User: The target is a CdiI immunity protein domain-containing protein from Gammaproteobacteria.

Target sequence: MSNDKLNELLMIINEPKFFDFLLHINIDDALDKRDGDEFEKQWLNSFNKIKNICFPDDCIEIINRIREASFKLSFKVCGDSDISAYISDDFEMISKCLLLNDSECWPLSYLLNRYLKGEFPG

Starting nanobody, numbered sequentially along the chain: EVQLVESGGGLVQPGRSLTLSCAASGFTVSDYYVGWYRQAPGKQRELVAAIIGSFAVYADSVKGRFTISRDNAKNSIYLQMNSLRPEDTALYYCAAGPNAFGGGDHYWGQGTQVTVSS

Computed backbone of the complex, before any changes:
């Protein structure tokens, strides 16, 4: 497994204004959309596919750095710990899919695509 | 001077394919965030696809049908458009900028017309 894409992801989420799209969301509406049946189904299916996969310690270290950065940077913008927790959980799952090199999995095809367009997934 | 020159547009029937090309000069495409935008008559310009670092992103309306790519040796960006629909009819622009999410000027080509009609 290669950490090159994870290092690049860490650089991208640290770019200025990456999370500025959060300035324009309605927090309650965004949280409600996370509970939508189709979104929750896809998220849980993706999580269940990867939850028992073991990753090397150096991979886990950079995943934790991505989790921490995504939480802190998004919280700095929106001030909401629930939104920021969803973002950090999303980026953990995205990171694991990048390590598995499965470009067709939902966390890459949907979650990452939404974040790179400046949209909160829901 | 920075230039982006699009080519490959044309009139095609629904369901057919086209490949758009964008030749860049005055900068190195691998150093920039690059993408394709489109504008239909009477509508706002919208993102079609972009490359941010090594990642590709797509508008929901084209995902699964269009593929963006970059050829660093030719300093060029491509858009493979499959399963074309009448609603894909638009003027397609290549764009590049030094920052994905920050300030700074983005550069635009003159556009290449894609028309999807029976």
């Amino acid at each position: 497994m290669s950490n090159d894409k994870l290092n690049e992801l860490l650089m991208i989420i640290n770019e200025p204004k990456f999370f500025d799209f959060l300035l324009h969301i309605n927090i309650d509406d965004a949280l409600d959309k996370r509970d939508g049946d189709e979104f929750e189904k896809q998220w849980l299916n993706s999580f269940n596919k990867i939850k028992n996969i073991c990753f090397p310690d150096d991979c886990i270290e950079i995943i934790n750095r991505i989790r921490e950065a995504s939480f802190k940077l998004s919280f700095k913008v929106c001030g909401d710990s629930d939104i920021s927790a969803y973002i950090s959980d999303d980026f953990e799952m995205i990171s694991k899919c990048l390590l598995l090199n499965d470009s067709e999995c939902w966390p890459l095809s949907y979650l990452l695509n939404r974040y790179l367009k400046g949209e909160f997934p829901g | 001077e920075v230039q982006l020159v699009e080519s490959g547009g044309g009139l095609v029937q629904p369901g057919r394919s086209l490949t758009l090309s964008c030749a860049a000069s005055g900068f190195t495409v691998s150093d920039y965030y690059v993408g394709w935008y489109r504008q239909a008559p009477g509508k706002q310009r919208e993102l079609v696809a972009a490359i941010i670092g090594s990642f590709a992103v797509y508008a929901d309306s084209v995902k699964g049908r269009f593929t963006i790519s970059r050829d660093n040796a030719k300093n060029s960006i491509y858009l493979q458009m499959n399963s074309l629909r009448p609603e894909d009819t638009a003027l397609y622009y290549c764009a590049a900028g030094p920052n994905a999410f920050g300030g700074g000027d983005h550069y635009w080509g003159q556009g290449t017309q894609v028309t999807v009609s029976s």

Model: Every structure and outcome here is predicted, and none comes from measurement.

User: Choose one label for changing the binder's valine 57 to alanine, alanine 100 to isoleucine and glycine 102 to aspartate: beneficial, detrimental or neutral.

Model: Strongly detrimental, by prediction. In the starting binder, Val57 in CDR2 rests against target Leu116, while CDR3's Ala100 and Gly102 only graze target Glu15 and Lys17. The variant cannot be placed reliably on the target. Shrinking Val57 may cost a hydrophobic contact, but this step doesn't separate the substitutions.

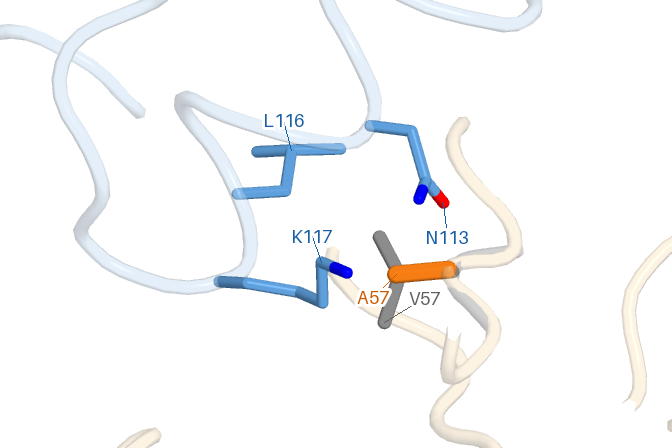
Valine 57 to alanine, overlaid on the earlier pose, with the old side chain gray, the new one orange, and target Asn113, Leu116 and Lys117 blue. In every panel, a dashed line is a polar contact in that particular model; only those that persist from model to model count as bonds in the text.

User: Before I order serine 54 to tyrosine, valine 57 to glutamine, tyrosine 58 to glutamine and glycine 102 to tyrosine, does that set hurt binding?

Model: Yes, predicted binding suffers badly. Binder Ser54 originally hydrogen-bonds to target Lys5 and Glu8, and Tyr58 makes a backbone hydrogen bond to target Asn113. No convincing complex remains. Bulk at 54 or polarity at 57 could each contribute.

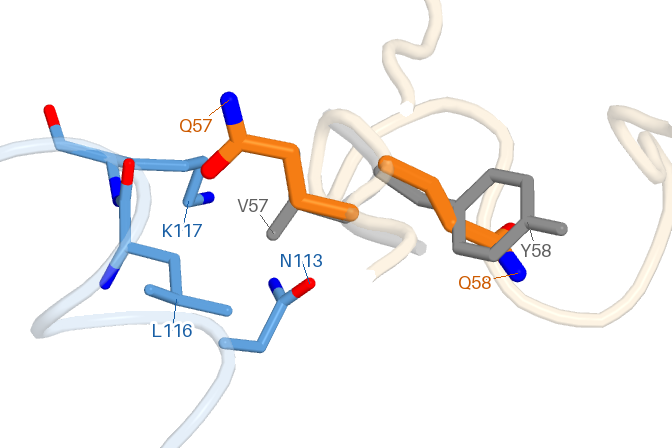
Valine 57 and tyrosine 58 to glutamine, overlaid on the earlier pose by target Asn113, Leu116 and Lys117.

User: Changing tyrosine 33 to lysine, alanine 56 to threonine and valine 57 to methionine would impair recognition. True?

Model: True, modelled recognition is severely impaired. Binder Tyr33 in CDR1 lies against target Glu15 and hydrogen-bonds to it, while Ala56 skims target Asn113. Lysine could in principle pair with glutamate, and methionine stays hydrophobic, yet the variant finds no dependable fit.

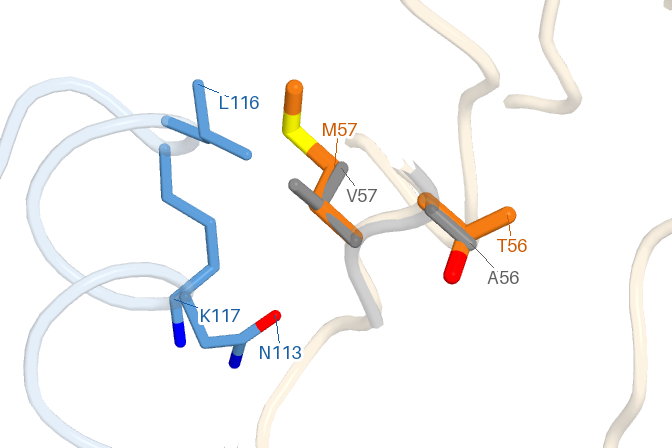
Valine 57 to methionine and alanine 56 to threonine, with target Asn113, Leu116 and Lys117.

User: Can a variant with glycine 53 to leucine, glycine 97 to alanine, alanine 100 to valine and phenylalanine 101 to leucine out-bind the best design so far?

Model: No, it is predicted to fall far short. Of these binder residues, only Phe101 makes substantial contact, against target Lys17 and Phe18. The variant's placement is uncertain. Replacing the glycines may restrict loop shape, though no single substitution can be blamed.

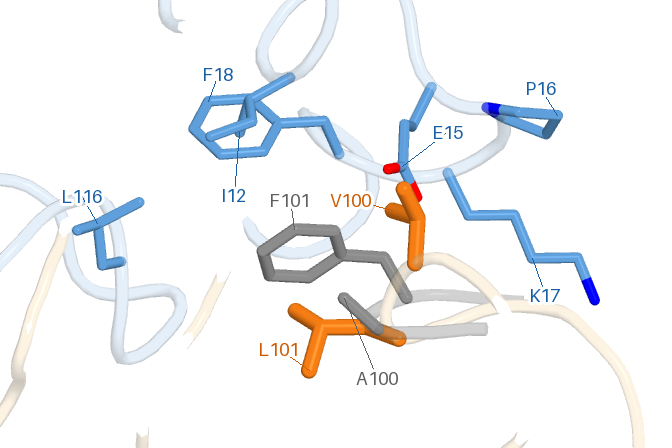
Phenylalanine 101 to leucine and alanine 100 to valine, overlaid on the earlier pose by target Glu15, Lys17 and Phe18.

User: Tell me if phenylalanine 101 to glycine alone compromises binding.

Model: Yes, computed binding is heavily compromised. Glycine has no side chain to lay against target Lys17 and Phe18, and the binder no longer docks convincingly. This suggests that position 101 is a hydrophobic anchor.

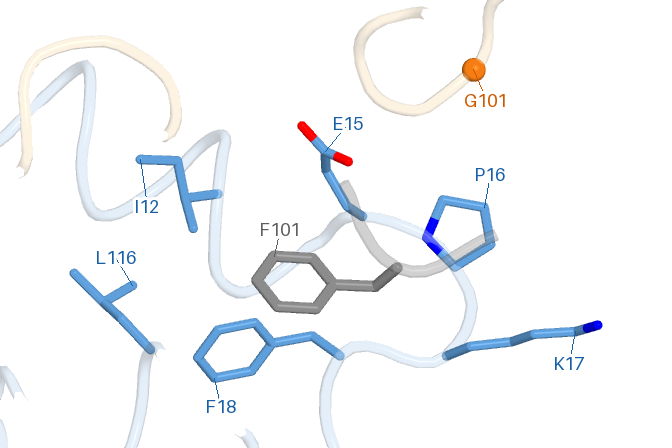
Phenylalanine 101 to glycine, overlaid on the earlier pose by target Lys17 and Phe18.

User: Would alanine 100 to tyrosine tighten or loosen the grip?

Model: Loosen it, the prediction says. Binder Ala100 brushes target Glu15, whereas the tyrosine finds no lasting partner. Binder Phe101 gains contact with target Gly118, so the contacts don't readily explain the decline.

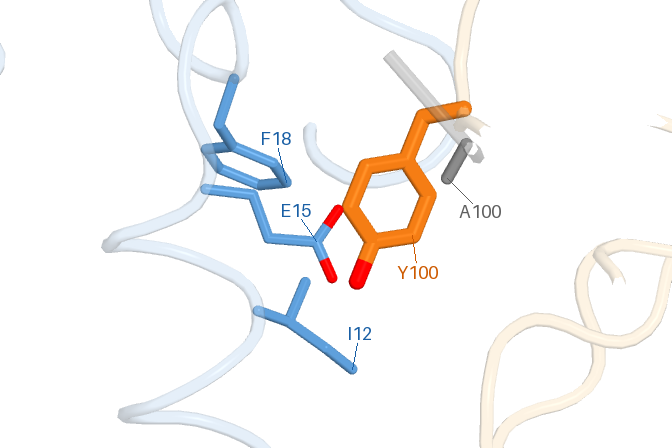
Alanine 100 to tyrosine, with target Ile12, Glu15 and Phe18.

User: Is valine 57 to glutamine on its own beneficial, detrimental or neutral?

Model: Highly detrimental in the model. Valine offers target Leu116 a compact, nonpolar surface, and with glutamine no reliable complex forms. A longer, polar side chain probably suits that patch poorly, which could be enough to explain the second step too.

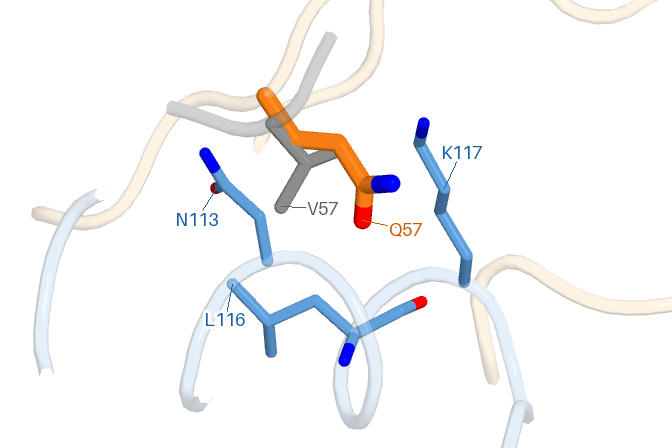
Valine 57 to glutamine, with target Asn113, Leu116 and Lys117.

User: Before serine 54 to leucine, phenylalanine 55 to histidine, tyrosine 58 to glycine and phenylalanine 101 to tyrosine go on the order sheet, do they hurt binding?

Model: Yes, binding is expected to suffer greatly. Binder Phe55 nestles among target Glu8, Leu9, Ile12, Leu98, Leu112 and Leu116, a mostly hydrophobic pocket formed by helices. The variant has no clear binding position. The more polar histidine plausibly fits that pocket badly, although the other substitutions may matter too.

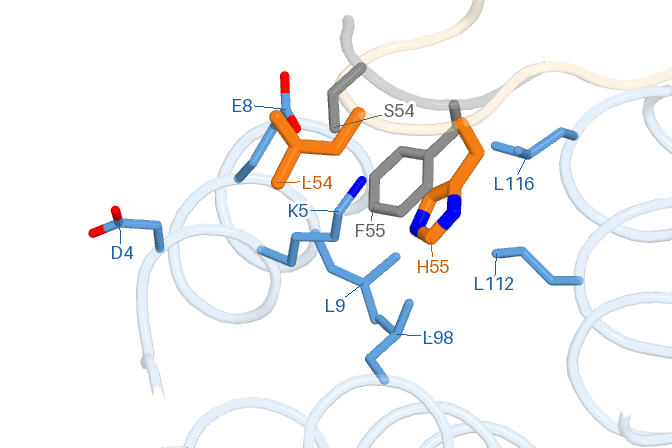
Phenylalanine 55 to histidine and serine 54 to leucine, overlaid on the earlier pose by target Lys5, Glu8, Leu9 and Leu112.

User: Changing glycine 53 to lysine, tyrosine 58 to aspartate, phenylalanine 101 to leucine and glycine 102 to aspartate would impair recognition. True?

Model: Not true; predicted recognition improves, and this becomes the best design so far. Binder Lys53 leans on target Ile12, and Asp58 makes backbone hydrogen bonds to target Lys117 as well as Asn113. Binder Leu101 keeps target Phe18 and trades Lys17 for Lys117 and Gly118. Binder Asp102 only grazes target Lys17, and Phe55 loses touch with target Glu8.

Closer engagement around target Lys117 may be what helps. Leu101 also appears in the unfavorable fourth step, so the credit belongs to the combination.

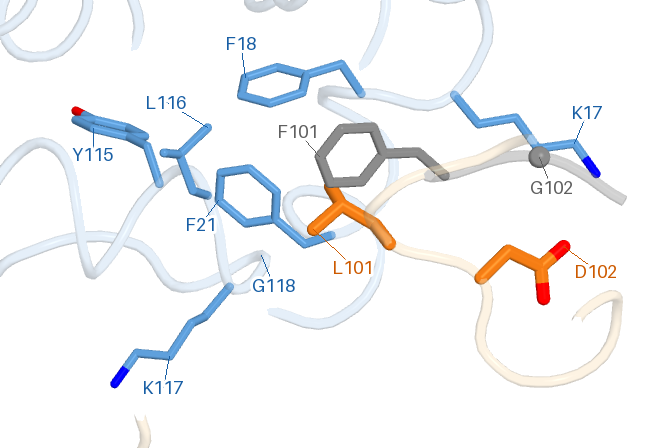
Phenylalanine 101 to leucine and glycine 102 to aspartate, with target Lys17, Phe18, Lys117 and Gly118.

User: From there, can aspartate 58 to tyrosine, asparagine 99 to tyrosine and leucine 101 to glycine give a stronger binder?

Model: No, its computed binding falls far short. Binder Asn99 has no stable contact to lose, but Asp58 and Leu101 both engage target Lys117, and the variant lacks a trustworthy placement. Glycine at 101 is the likeliest cause, given its earlier effect alone.

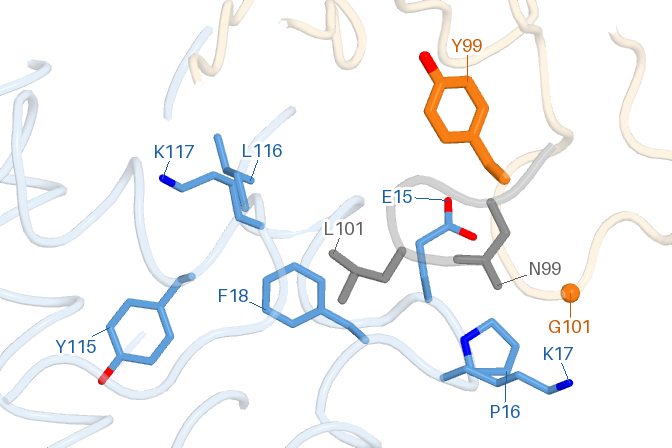
Leucine 101 to glycine and asparagine 99 to tyrosine, overlaid on the earlier pose by target Glu15, Pro16, Phe18 and Lys117.

User: Tell me if alanine 56 to isoleucine compromises binding.

Model: It doesn't; it strengthens predicted binding and is carried forward. Like alanine, Ile56 only skims target Asn113. The gains lie elsewhere: binder Lys53 now meets target Glu8, and binder Ala100 makes a backbone hydrogen bond to target Glu15. The branched side chain may act indirectly by settling CDR2.

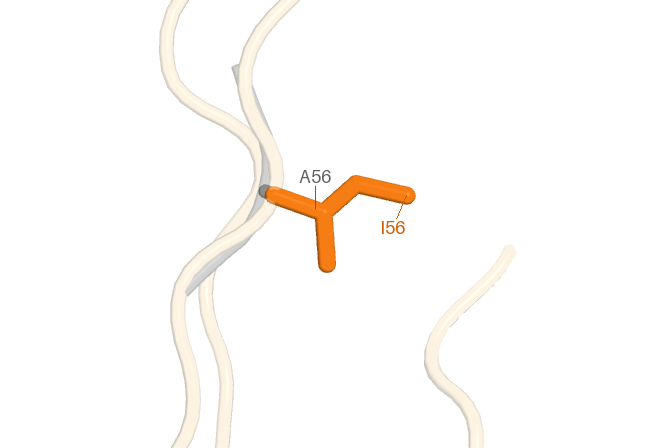
Alanine 56 to isoleucine, with no target residue near enough to draw.

User: Would lysine 53 to glycine, asparagine 99 to tyrosine and aspartate 102 to glycine tighten or loosen the grip?

Model: Tighten it, as modelled, making this the best design so far. Binder Tyr99 lies against target Glu15 and Pro16, which asparagine hardly reaches. The restored glycines make only glancing contact. Binder Phe55 regains target Glu8, while binder Ile52 loses target Ile12 and Leu116. Aromatic rings often sit well against proline, so Tyr99 is a plausible contributor, though it isn't tested alone.

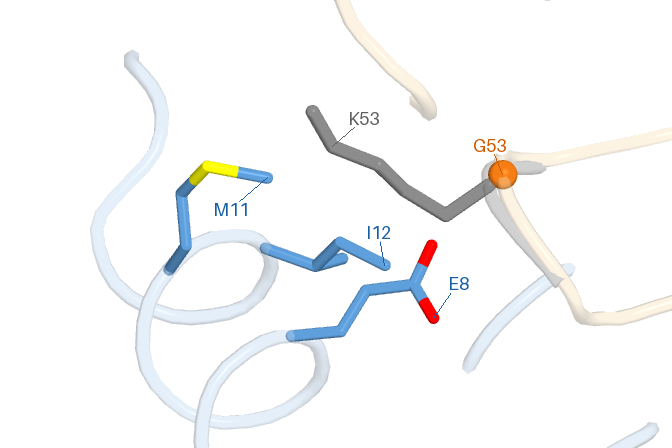
Lysine 53 to glycine, with target Glu8, Met11 and Ile12.

User: Pick a label for aspartate 58 to tyrosine, leucine 101 to glycine and histidine 106 to glycine: beneficial, detrimental or neutral.

Model: Detrimental, by a wide predicted margin. Binder His106 has no consistent target partner, whereas Leu101 contacts target Phe18, Lys117 and Gly118. As with each earlier glycine at 101, no credible complex emerges. Losing Asp58 may add to the damage.

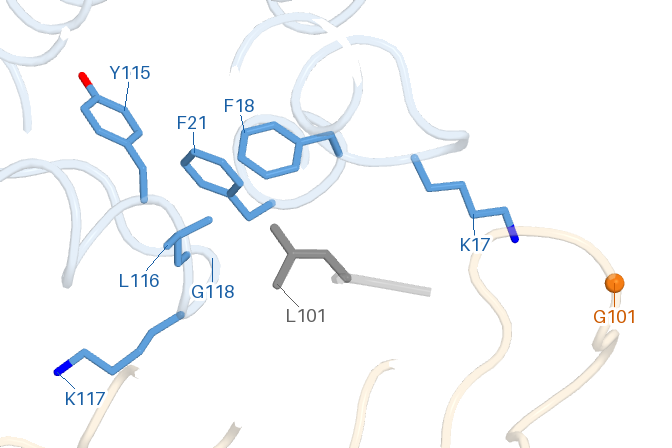
Leucine 101 to glycine, overlaid on the earlier pose by target Phe18, Lys117 and Gly118.

User: Before I order leucine 101 to valine, does it hurt binding?

Model: Yes, modelled binding suffers. Valine keeps target Phe18 and picks up Leu116, but gives up Lys117 and Gly118. In the binder's framework, Leu47 loses contact with target Lys117, and Asp60 loses its salt bridge to target Arg114. Valine seems too short to fill this site as leucine does.

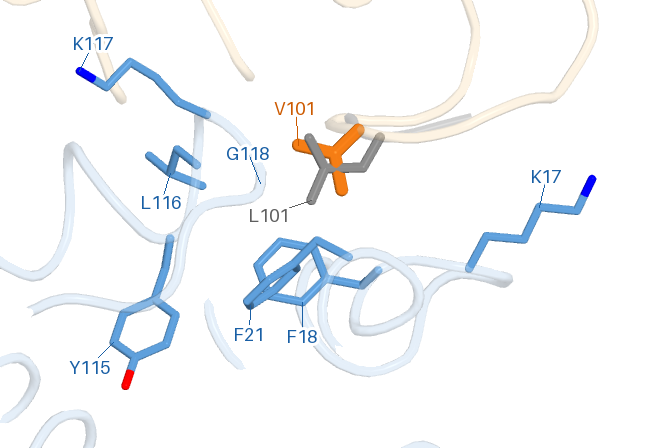
Leucine 101 to valine, with target Phe18, Leu116, Lys117 and Gly118.

User: Changing tyrosine 33 to asparagine, alanine 59 to glutamate, proline 98 to isoleucine and glycine 103 to phenylalanine would impair recognition. True?

Model: Not true; predicted recognition stays about level, and the substitutions are not kept. Binder Asn33 loses tyrosine's hold on target Glu15. Binder Glu59 gains a salt bridge to target Lys117 but sits near the like-charged target Glu119, and Ile98 and Phe103 offer little contact. Binder Phe55 also loses target Leu9, and Asp60 its bridge to target Arg114. Gains and losses may roughly cancel.

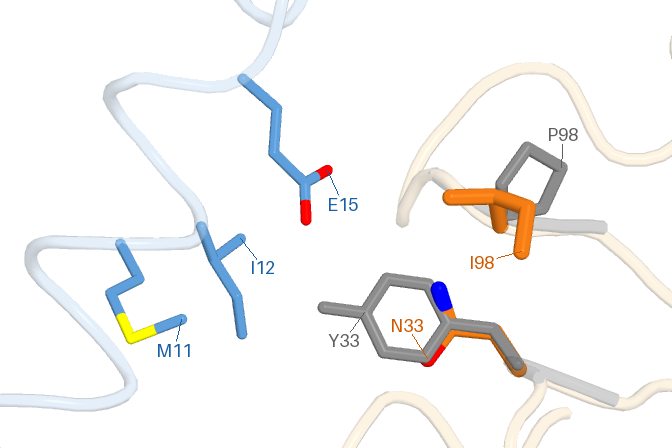
Tyrosine 33 to asparagine and proline 98 to isoleucine, with target Met11, Ile12 and Glu15.

User: Can a variant with tyrosine 33 to asparagine, aspartate 58 to glutamine and tyrosine 99 to leucine out-bind the best design so far?

Model: No, it falls far short in the prediction. Target Glu15 loses its hydrogen bonds to binder positions 33 and 100. Binder Gln58 keeps only the backbone bond to target Asn113, and Asp60 loses its salt bridges to target Arg114 and Lys117. Binder Leu99 meets target Glu15, Lys17 and Phe18, while binder Ile52 and Ser54 regain target Leu116 and Lys5 respectively, but these apparently cannot offset the polar losses.

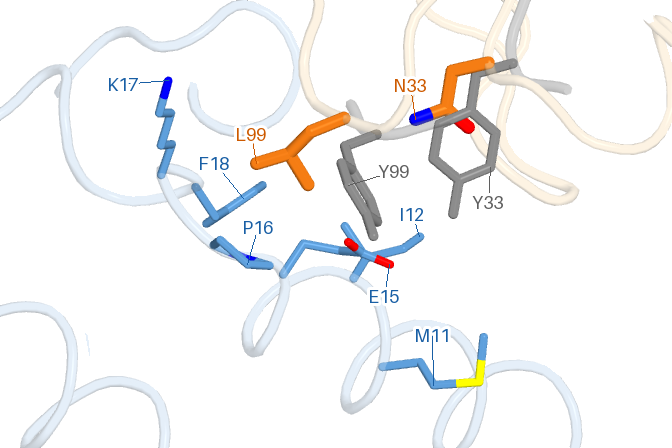
Tyrosine 99 to leucine and tyrosine 33 to asparagine, with target Glu15, Pro16, Lys17 and Phe18.

User: Which design is best overall?

Model: The one from the twelfth step, predicted to bind far better than the start. It carries alanine 56 to isoleucine, tyrosine 58 to aspartate, asparagine 99 to tyrosine and phenylalanine 101 to leucine.

Final sequence: EVQLVESGGGLVQPGRSLTLSCAASGFTVSDYYVGWYRQAPGKQRELVAAIIGSFIVDADSVKGRFTISRDNAKNSIYLQMNSLRPEDTALYYCAAGPYALGGGDHYWGQGTQVTVSS

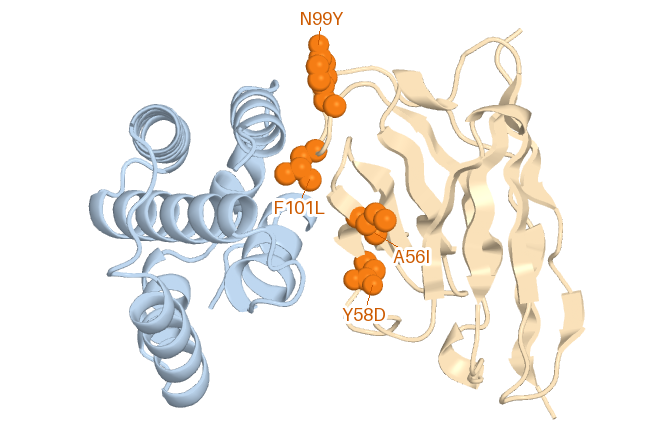
The final complex, with the target pale blue, the binder pale orange and the side chains that differ from the start as orange spheres.

User: What does this target want from a binder?

Model: The predictions favor hydrophobic anchors on the binder: Phe55 in the target's leucine-rich pocket, a compact Val57 against target Leu116, and Leu101 spanning target Phe18, Lys117 and Gly118. They also favor isoleucine at 56 and, within combinations, aspartate at 58 and tyrosine at 99.

Polar contacts surround these anchors. Binder Ser54 hydrogen-bonds to target Glu8, Tyr33 and the Ala100 backbone to target Glu15, and the Asp58 backbone to target Asn113 and Lys117. The binder's acidic Asp60 pairs with target Arg114 and Lys117.

The predictions argue most clearly against glycine at 101 and glutamine at 57, with smaller penalties for valine at 101 and tyrosine at 100.